User: The target is YhcF, a GntR-family DNA-binding transcriptional regulator from Sphingobacterium: MQFQTDKAIYIQIAEYVMEKILTGTWELDGKIPSVRDLGGEIEVNPNTVMRAYDKLQQQNIIYNKRGLGFFVAANAISLITNERKQHFIENEIPQIFRTMELLQISIDDIVELYNKHTS

The starting design is a 92-residue minibinder: PPLTIAQRRRRIRERRARLMARYDPLFDAGADPLSPEAQAAYADMLDATSSPWLNLPDDDDDDGDGDGDGGMTDEEALSAYEYFLDRAEAYL

Backbone model:
């Protein structure tokens, strides 16, 4: 796994975990790798993996059973999907609108493109 | 008198924080200053102490019956935490 320099490593690990959940590689209510195993696999300080897992626990995407490890929440996919929709709407859509203004792309142009994509 | 569950949690949190402050610079330094066994002991300590329960408010009304989440009891968890903290500290 390769890390980008413009984003904290623990955030990128959290994204990696969310991708594994979204693709079904890690199943709902299934056990996920320990901090030790993932840290060894991706060659990072286990504390950085733990920070990623803490973030995901605070979001209720994963949970811990004492002595058994970490597990994917039953509703993890909907939680991840909702968070990504909100991020897209709040942080990416405004930049798209600014680009559309600069390039004089109308909302009608977008509707037409969207309809072509769905057909 | 024996320590309460809440007092033991607080001591474990403080001890965990001190061990992390000692381990993280060594882990990040490269040049292999930590043996593979020390690296594993640190990672196992972090795994064992990852329950959000460890950070709950310090309240003395809990007397060791809190395994409702399907894992270890509070007493079993505290004993395991102390074991893994001891192991990680032994390599320093």

Where do they meet?

Advisor: The binder's first two helices lie against target Ser34 to Arg36 and Asn45 to Asn47, while its long loop and third helix gather around target Arg66. All structures and binding changes here are computed predictions, not measurements.

User: Is the Met72→Tyr variant worth pursuing for binding?

Advisor: No, it is predicted to bind far worse. In the binder's loop, Met72 rests against target Arg66 and Gly67, and its backbone hydrogen-bonds to that arginine. Tyrosine yields no reliable complex, perhaps because a rigid ring cannot fit where flexible methionine does.

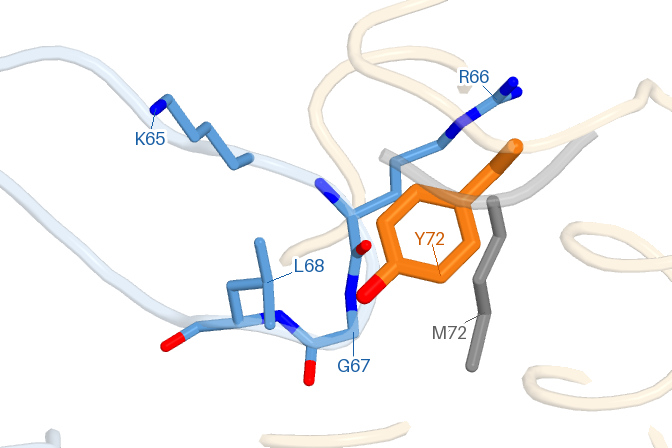
Met72→Tyr is laid onto the earlier pose, with the old side chain gray, the new one orange, and target Lys65, Arg66, Gly67 and Leu68 blue. Throughout, dashed lines are the polar contacts of just the one model drawn; some don't hold up in repeat predictions, and the text doesn't count them.

User: Does Asp60→Glu improve binding to the target?

Advisor: No, the prediction is roughly neutral. Neither acid holds a lasting contact with the target from this loop position, and the starting sequence remains the working design.

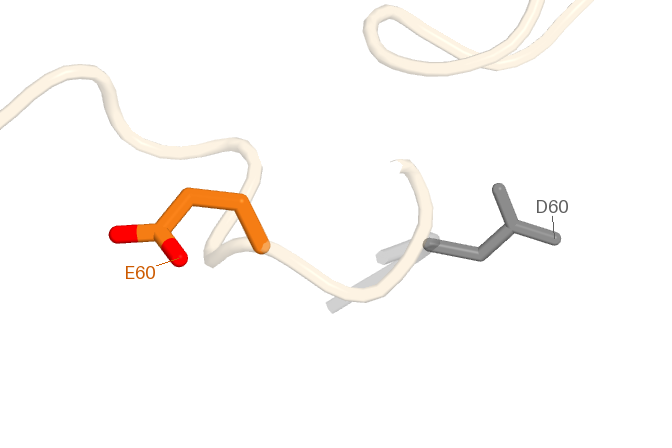
Asp60→Glu is shown on the new pose, with no target residue nearby.

User: True or false: Asp67→Ala strengthens binding.

Advisor: False; predicted binding is essentially unchanged. Either loop residue only grazes target Arg66. Binder Asp69 gains a contact with target Lys65, to no evident benefit, and the substitution is not kept.

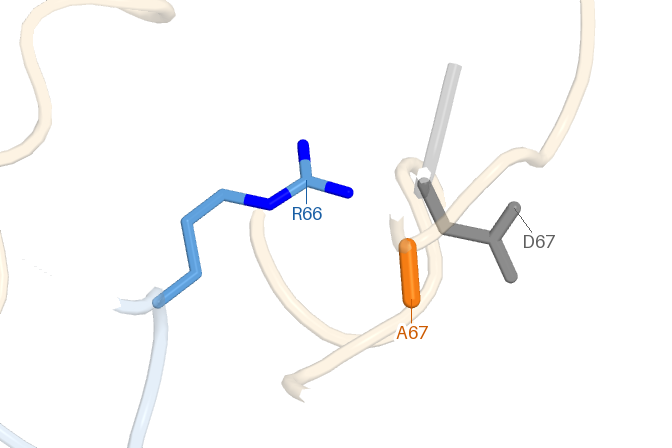
Asp67→Ala is shown beside target Arg66.

User: Is Leu46→Trp worth pursuing?

Advisor: No, modelled binding is much weaker. Leu46, on the binder's second helix, nestles against target Pro46 and Asn47. With tryptophan the binder cannot be placed reliably, which suggests that the double ring is too large for this space.

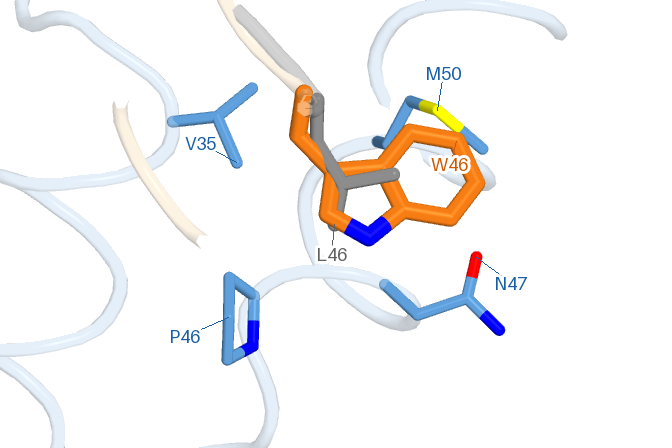
Leu46→Trp is laid onto the earlier pose near target Val35, Pro46, Asn47 and Met50.

User: Does Thr73→Ser improve binding?

Advisor: Yes, predicted binding improves, and Ser73 enters the working design. Both residues merely brush target Arg66 from the loop, so local contacts don't explain the gain. Elsewhere, binder Tyr42 now leans on target Asn47 and hydrogen-bonds to it, which may help. Binder Asp24 and Leu46 stop packing against that asparagine, and binder Asp28 loses its hydrogen bond to target Asn45.

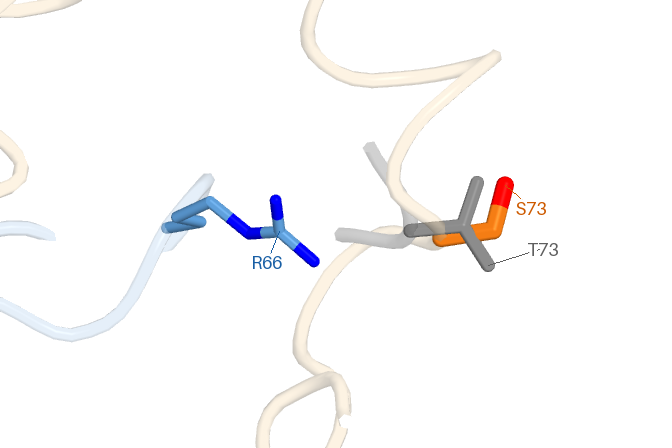
Thr73→Ser is shown beside target Arg66.

User: True or false: Ala40→Met strengthens binding.

Advisor: False; binding is predicted to weaken, so Ala40 stays. This second-helix alanine hardly reaches target Arg36, whereas methionine lies against it. The contacts lost with Ser73 return, but binder Tyr42 loses its hydrogen bond to target Asn47, possibly a poor trade.

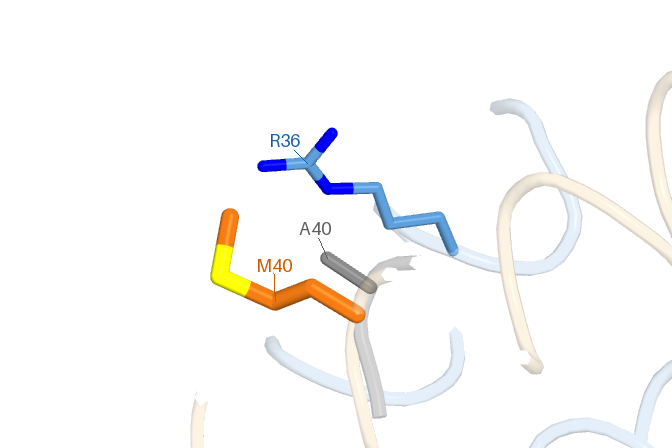
Ala40→Met is shown beside target Arg36.

User: Is the Leu46→Phe variant worth pursuing?

Advisor: No, it is expected to bind far worse. In the working design, binder Leu46 sits among target Val35, Pro46 and Met50. Phenylalanine is also hydrophobic, yet gives no dependable arrangement, so size and shape probably matter at this patch.

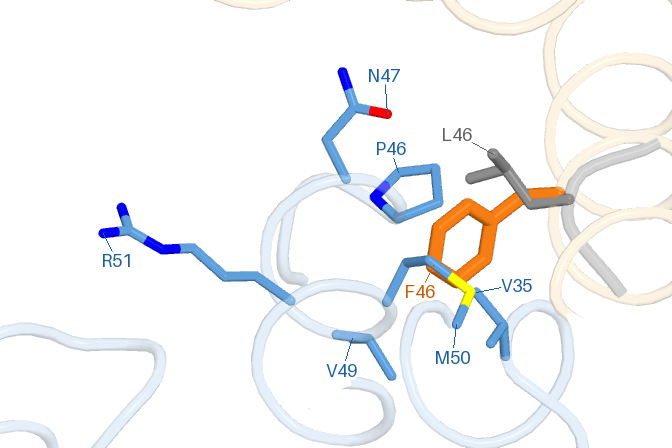
Leu46→Phe is laid onto the earlier pose among target residues including Val35, Pro46 and Met50.

User: Does Gly66→Asn improve binding?

Advisor: No, it makes predicted binding much worse. Binder Gly66 only skims target Arg66, and with asparagine the binder's placement becomes uncertain. So light a contact explains little, though the loop may need a backbone turn that glycine makes most easily.

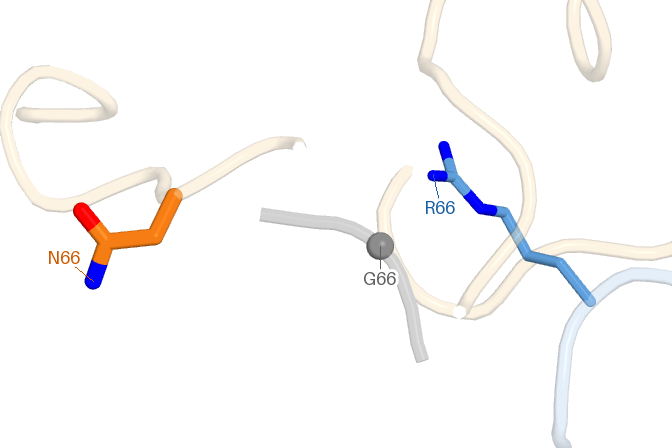
Gly66→Asn is laid onto the earlier pose beside target Arg66.

User: True or false: Leu46→Trp strengthens binding now that Ser73 is present.

Advisor: False; computed binding again falls sharply. Leucine's fit against target Val35, Pro46 and Met50 gives way to an unreliable complex. Both aromatic replacements point to limited room here, and leucine stays.

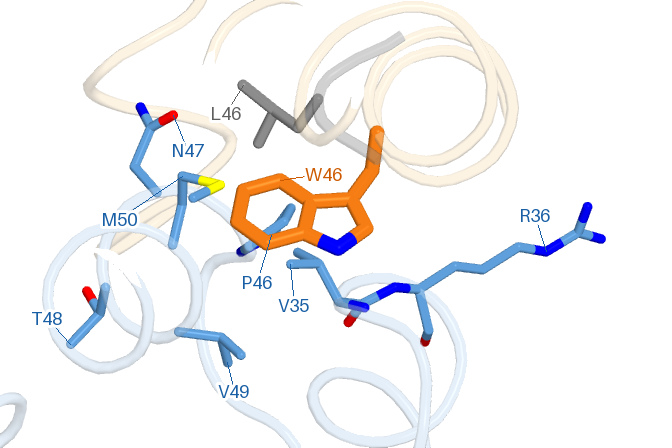
Leu46→Trp is laid onto the earlier pose among target residues including Val35, Arg36, Pro46 and Met50.

User: Is Asp74→Ser worth pursuing?

Advisor: No, it is predicted to bind far worse. Asp74, on the binder's third helix, forms a salt bridge with target Arg66, which neutral serine scarcely contacts. Losing the charge pair is the likely cause, although binder Tyr42 also lets go of target Asn47.

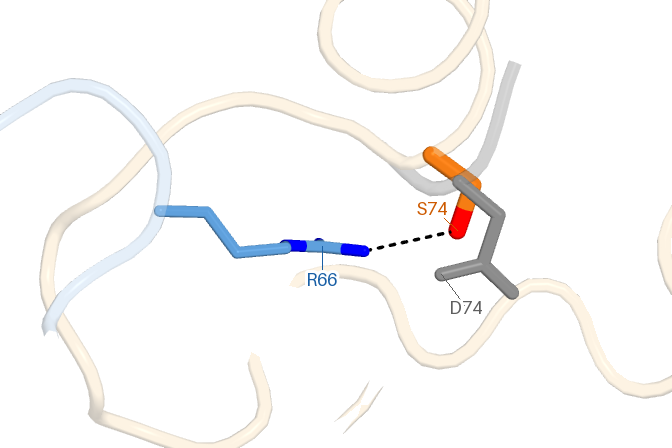
Asp74→Ser is shown beside target Arg66.

User: Does Ala43→Trp improve binding?

Advisor: No, modelled binding is much worse. Ala43, on the binder's second helix, tucks against target Arg36 and Pro46. Tryptophan reaches target Asn47 as well, but the binder shifts, apparently to accommodate it. Despite new hydrogen bonds to target Asn64 and Gly67, binder Phe27 leaves target Asn45 and Pro46, and binder Asp24 loses its hydrogen bond to target Asn47.

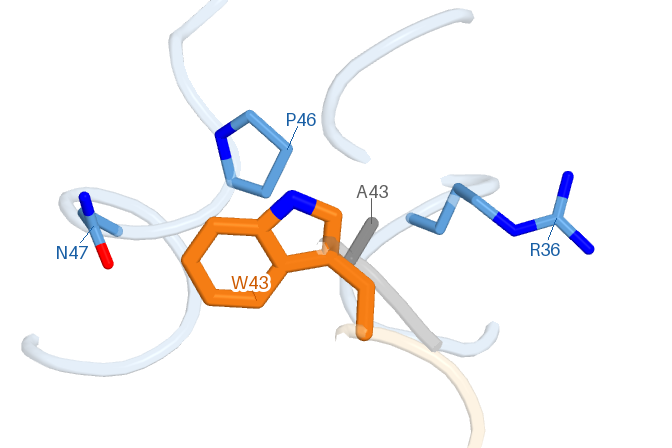
Ala43→Trp is shown with target Arg36, Pro46 and Asn47.

User: True or false: Ser51→Asp strengthens binding.

Advisor: True, predicted binding improves, and Asp51 joins Ser73 in the working design. The loop serine already lies against target Arg66. Aspartate keeps that contact and adds a salt bridge, plausibly the source of the gain, since arginine's broad, positive tip can engage more than one acid. Binder Pro52 also meets target Asn64, and binder Asp24 adds a backbone hydrogen bond to target Asn45, while some packing against target Pro46 and Met50 is lost.

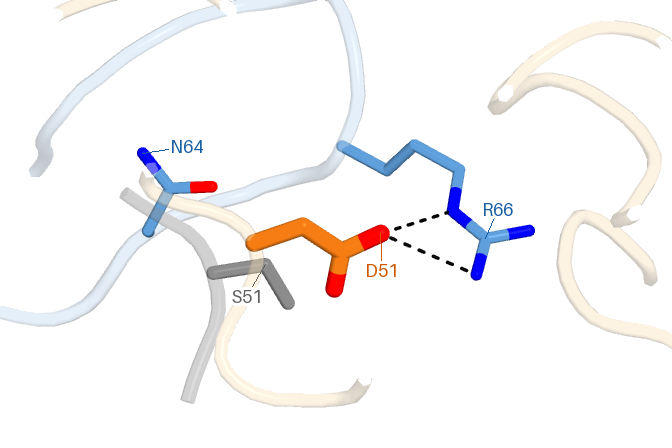
Ser51→Asp is shown with target Asn64 and Arg66.

User: Is the Asp51→Tyr variant worth pursuing?

Advisor: No, its predicted binding is far weaker. Tyrosine rests against target Asn64 and Arg66 but cannot form aspartate's salt bridge, and hydrogen bonds from binder Met20, Asp24 and Tyr42 to target Asn45 or Asn47 disappear. Added surface seems a poor substitute for charge here.

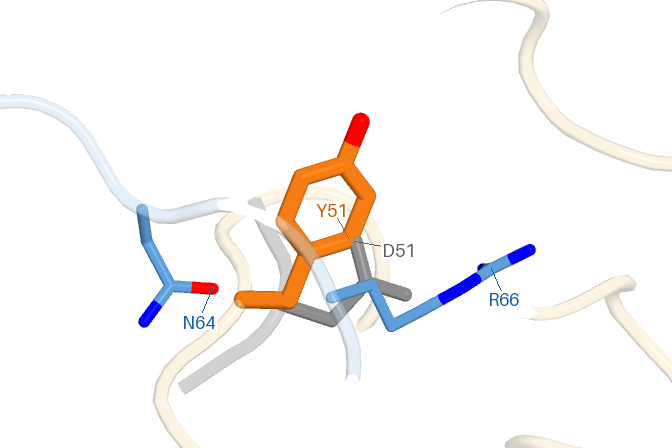
Asp51→Tyr is shown with target Asn64 and Arg66.

User: Does Asp47→Tyr improve binding?

Advisor: No, it makes computed binding far worse. From the binder's second helix, Asp47 contacts target Ser34 and Val35 and hydrogen-bonds to the backbone of target Val35 and Arg36. A carboxylate suits the exposed amide groups at the start of a helix, so it probably acts as an anchor. Tyrosine instead meets target Met50 and Phe70, and the binder moves, breaking its Asp24 hydrogen bonds to target Asn45.

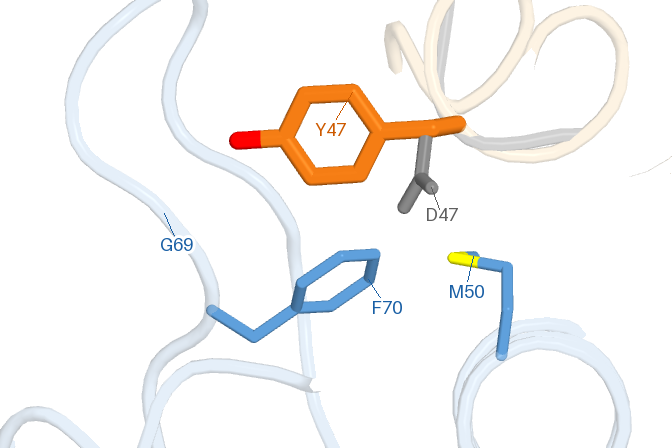
Asp47→Tyr is shown on the new pose with target Met50, Gly69 and Phe70.

User: True or false: Tyr81→Glu strengthens binding.

Advisor: False; binding is expected to get much weaker. Tyr81, on the binder's third helix, has only a glancing contact with target Arg66, yet glutamate leaves no trustworthy binding position. The contacts don't account for this; the ring may support the binder's own fold.

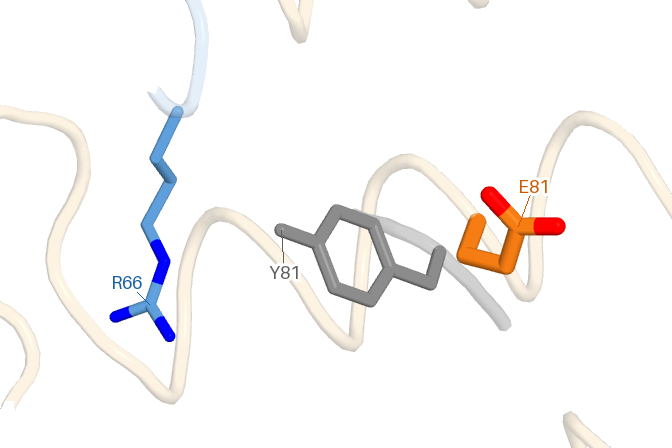
Tyr81→Glu is laid onto the earlier pose beside target Arg66.

User: Is Asp65→Tyr worth pursuing?

Advisor: No, it is predicted to bind far worse. Neither loop residue stays in contact with the target, so the effect is presumably indirect. Binder Ala43 and Asp69 gain contacts with target Pro46 and Lys65 respectively, but binder Met20, Asp24 and Tyr42 lose hydrogen bonds to target Asn45 or Asn47.

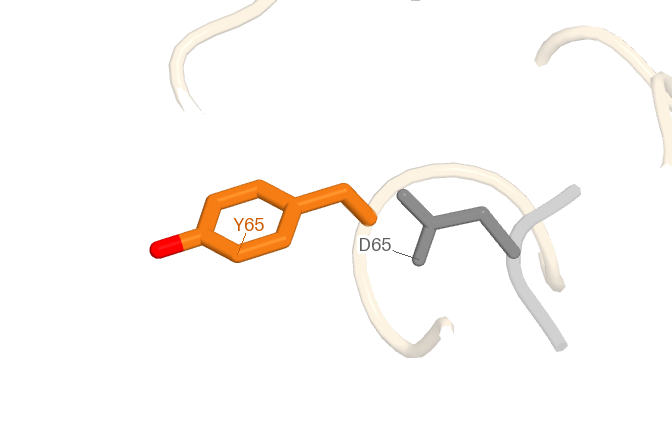
Asp65→Tyr is shown on the new pose, with no target residue close enough to draw.

User: Which design comes out best overall?

Advisor: The one carrying Ser51→Asp + Thr73→Ser, which has a confidently modelled interface and is predicted to bind far better than the start.

Its sequence is: PPLTIAQRRRRIRERRARLMARYDPLFDAGADPLSPEAQAAYADMLDATSDPWLNLPDDDDDDGDGDGDGGMSDEEALSAYEYFLDRAEAYL

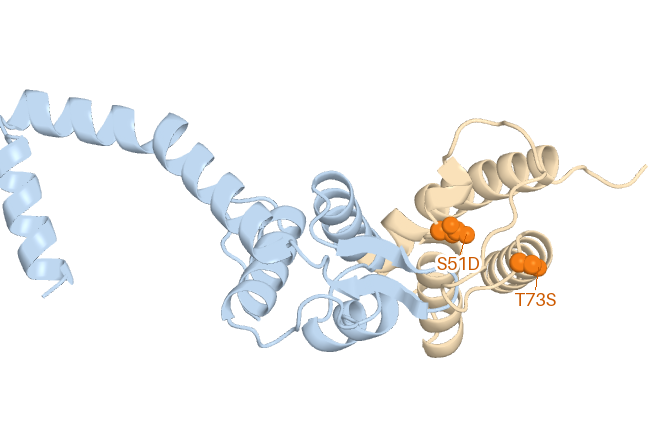
The final complex shows the target in pale blue and the binder in pale orange, with binder Asp51 and Ser73 as orange spheres.

User: What does this target want from a binder?

Advisor: The predictions favor well-placed acids: binder Asp51 and Asp74 paired with target Arg66, and binder Asp47 against the backbone of target Val35 and Arg36. Binder Asp44 also pairs with target Arg36, though no variant tests it.

On the second helix, they favor modest aliphatic side chains, with binder Ala43 beside target Arg36 and binder Leu46 against target Val35 and Pro46. Nearby, binder Phe27 and Tyr42 cover that proline, while binder Met20, Asp24, Asp28 and Tyr42 supply hydrogen bonds to target Asn45 or Asn47, a network that frays in several variants predicted to be weaker. Around target Arg66, they favor binder Gly66, Met72, Ser73 and Tyr81, for less certain reasons.

They argue against aromatic replacements at binder positions 43, 46, 47, 51, 65 and 72, methionine at 40, and removing the charge at 74. Matching charge and preserving hydrogen bonds appear to suit this site better than adding bulk.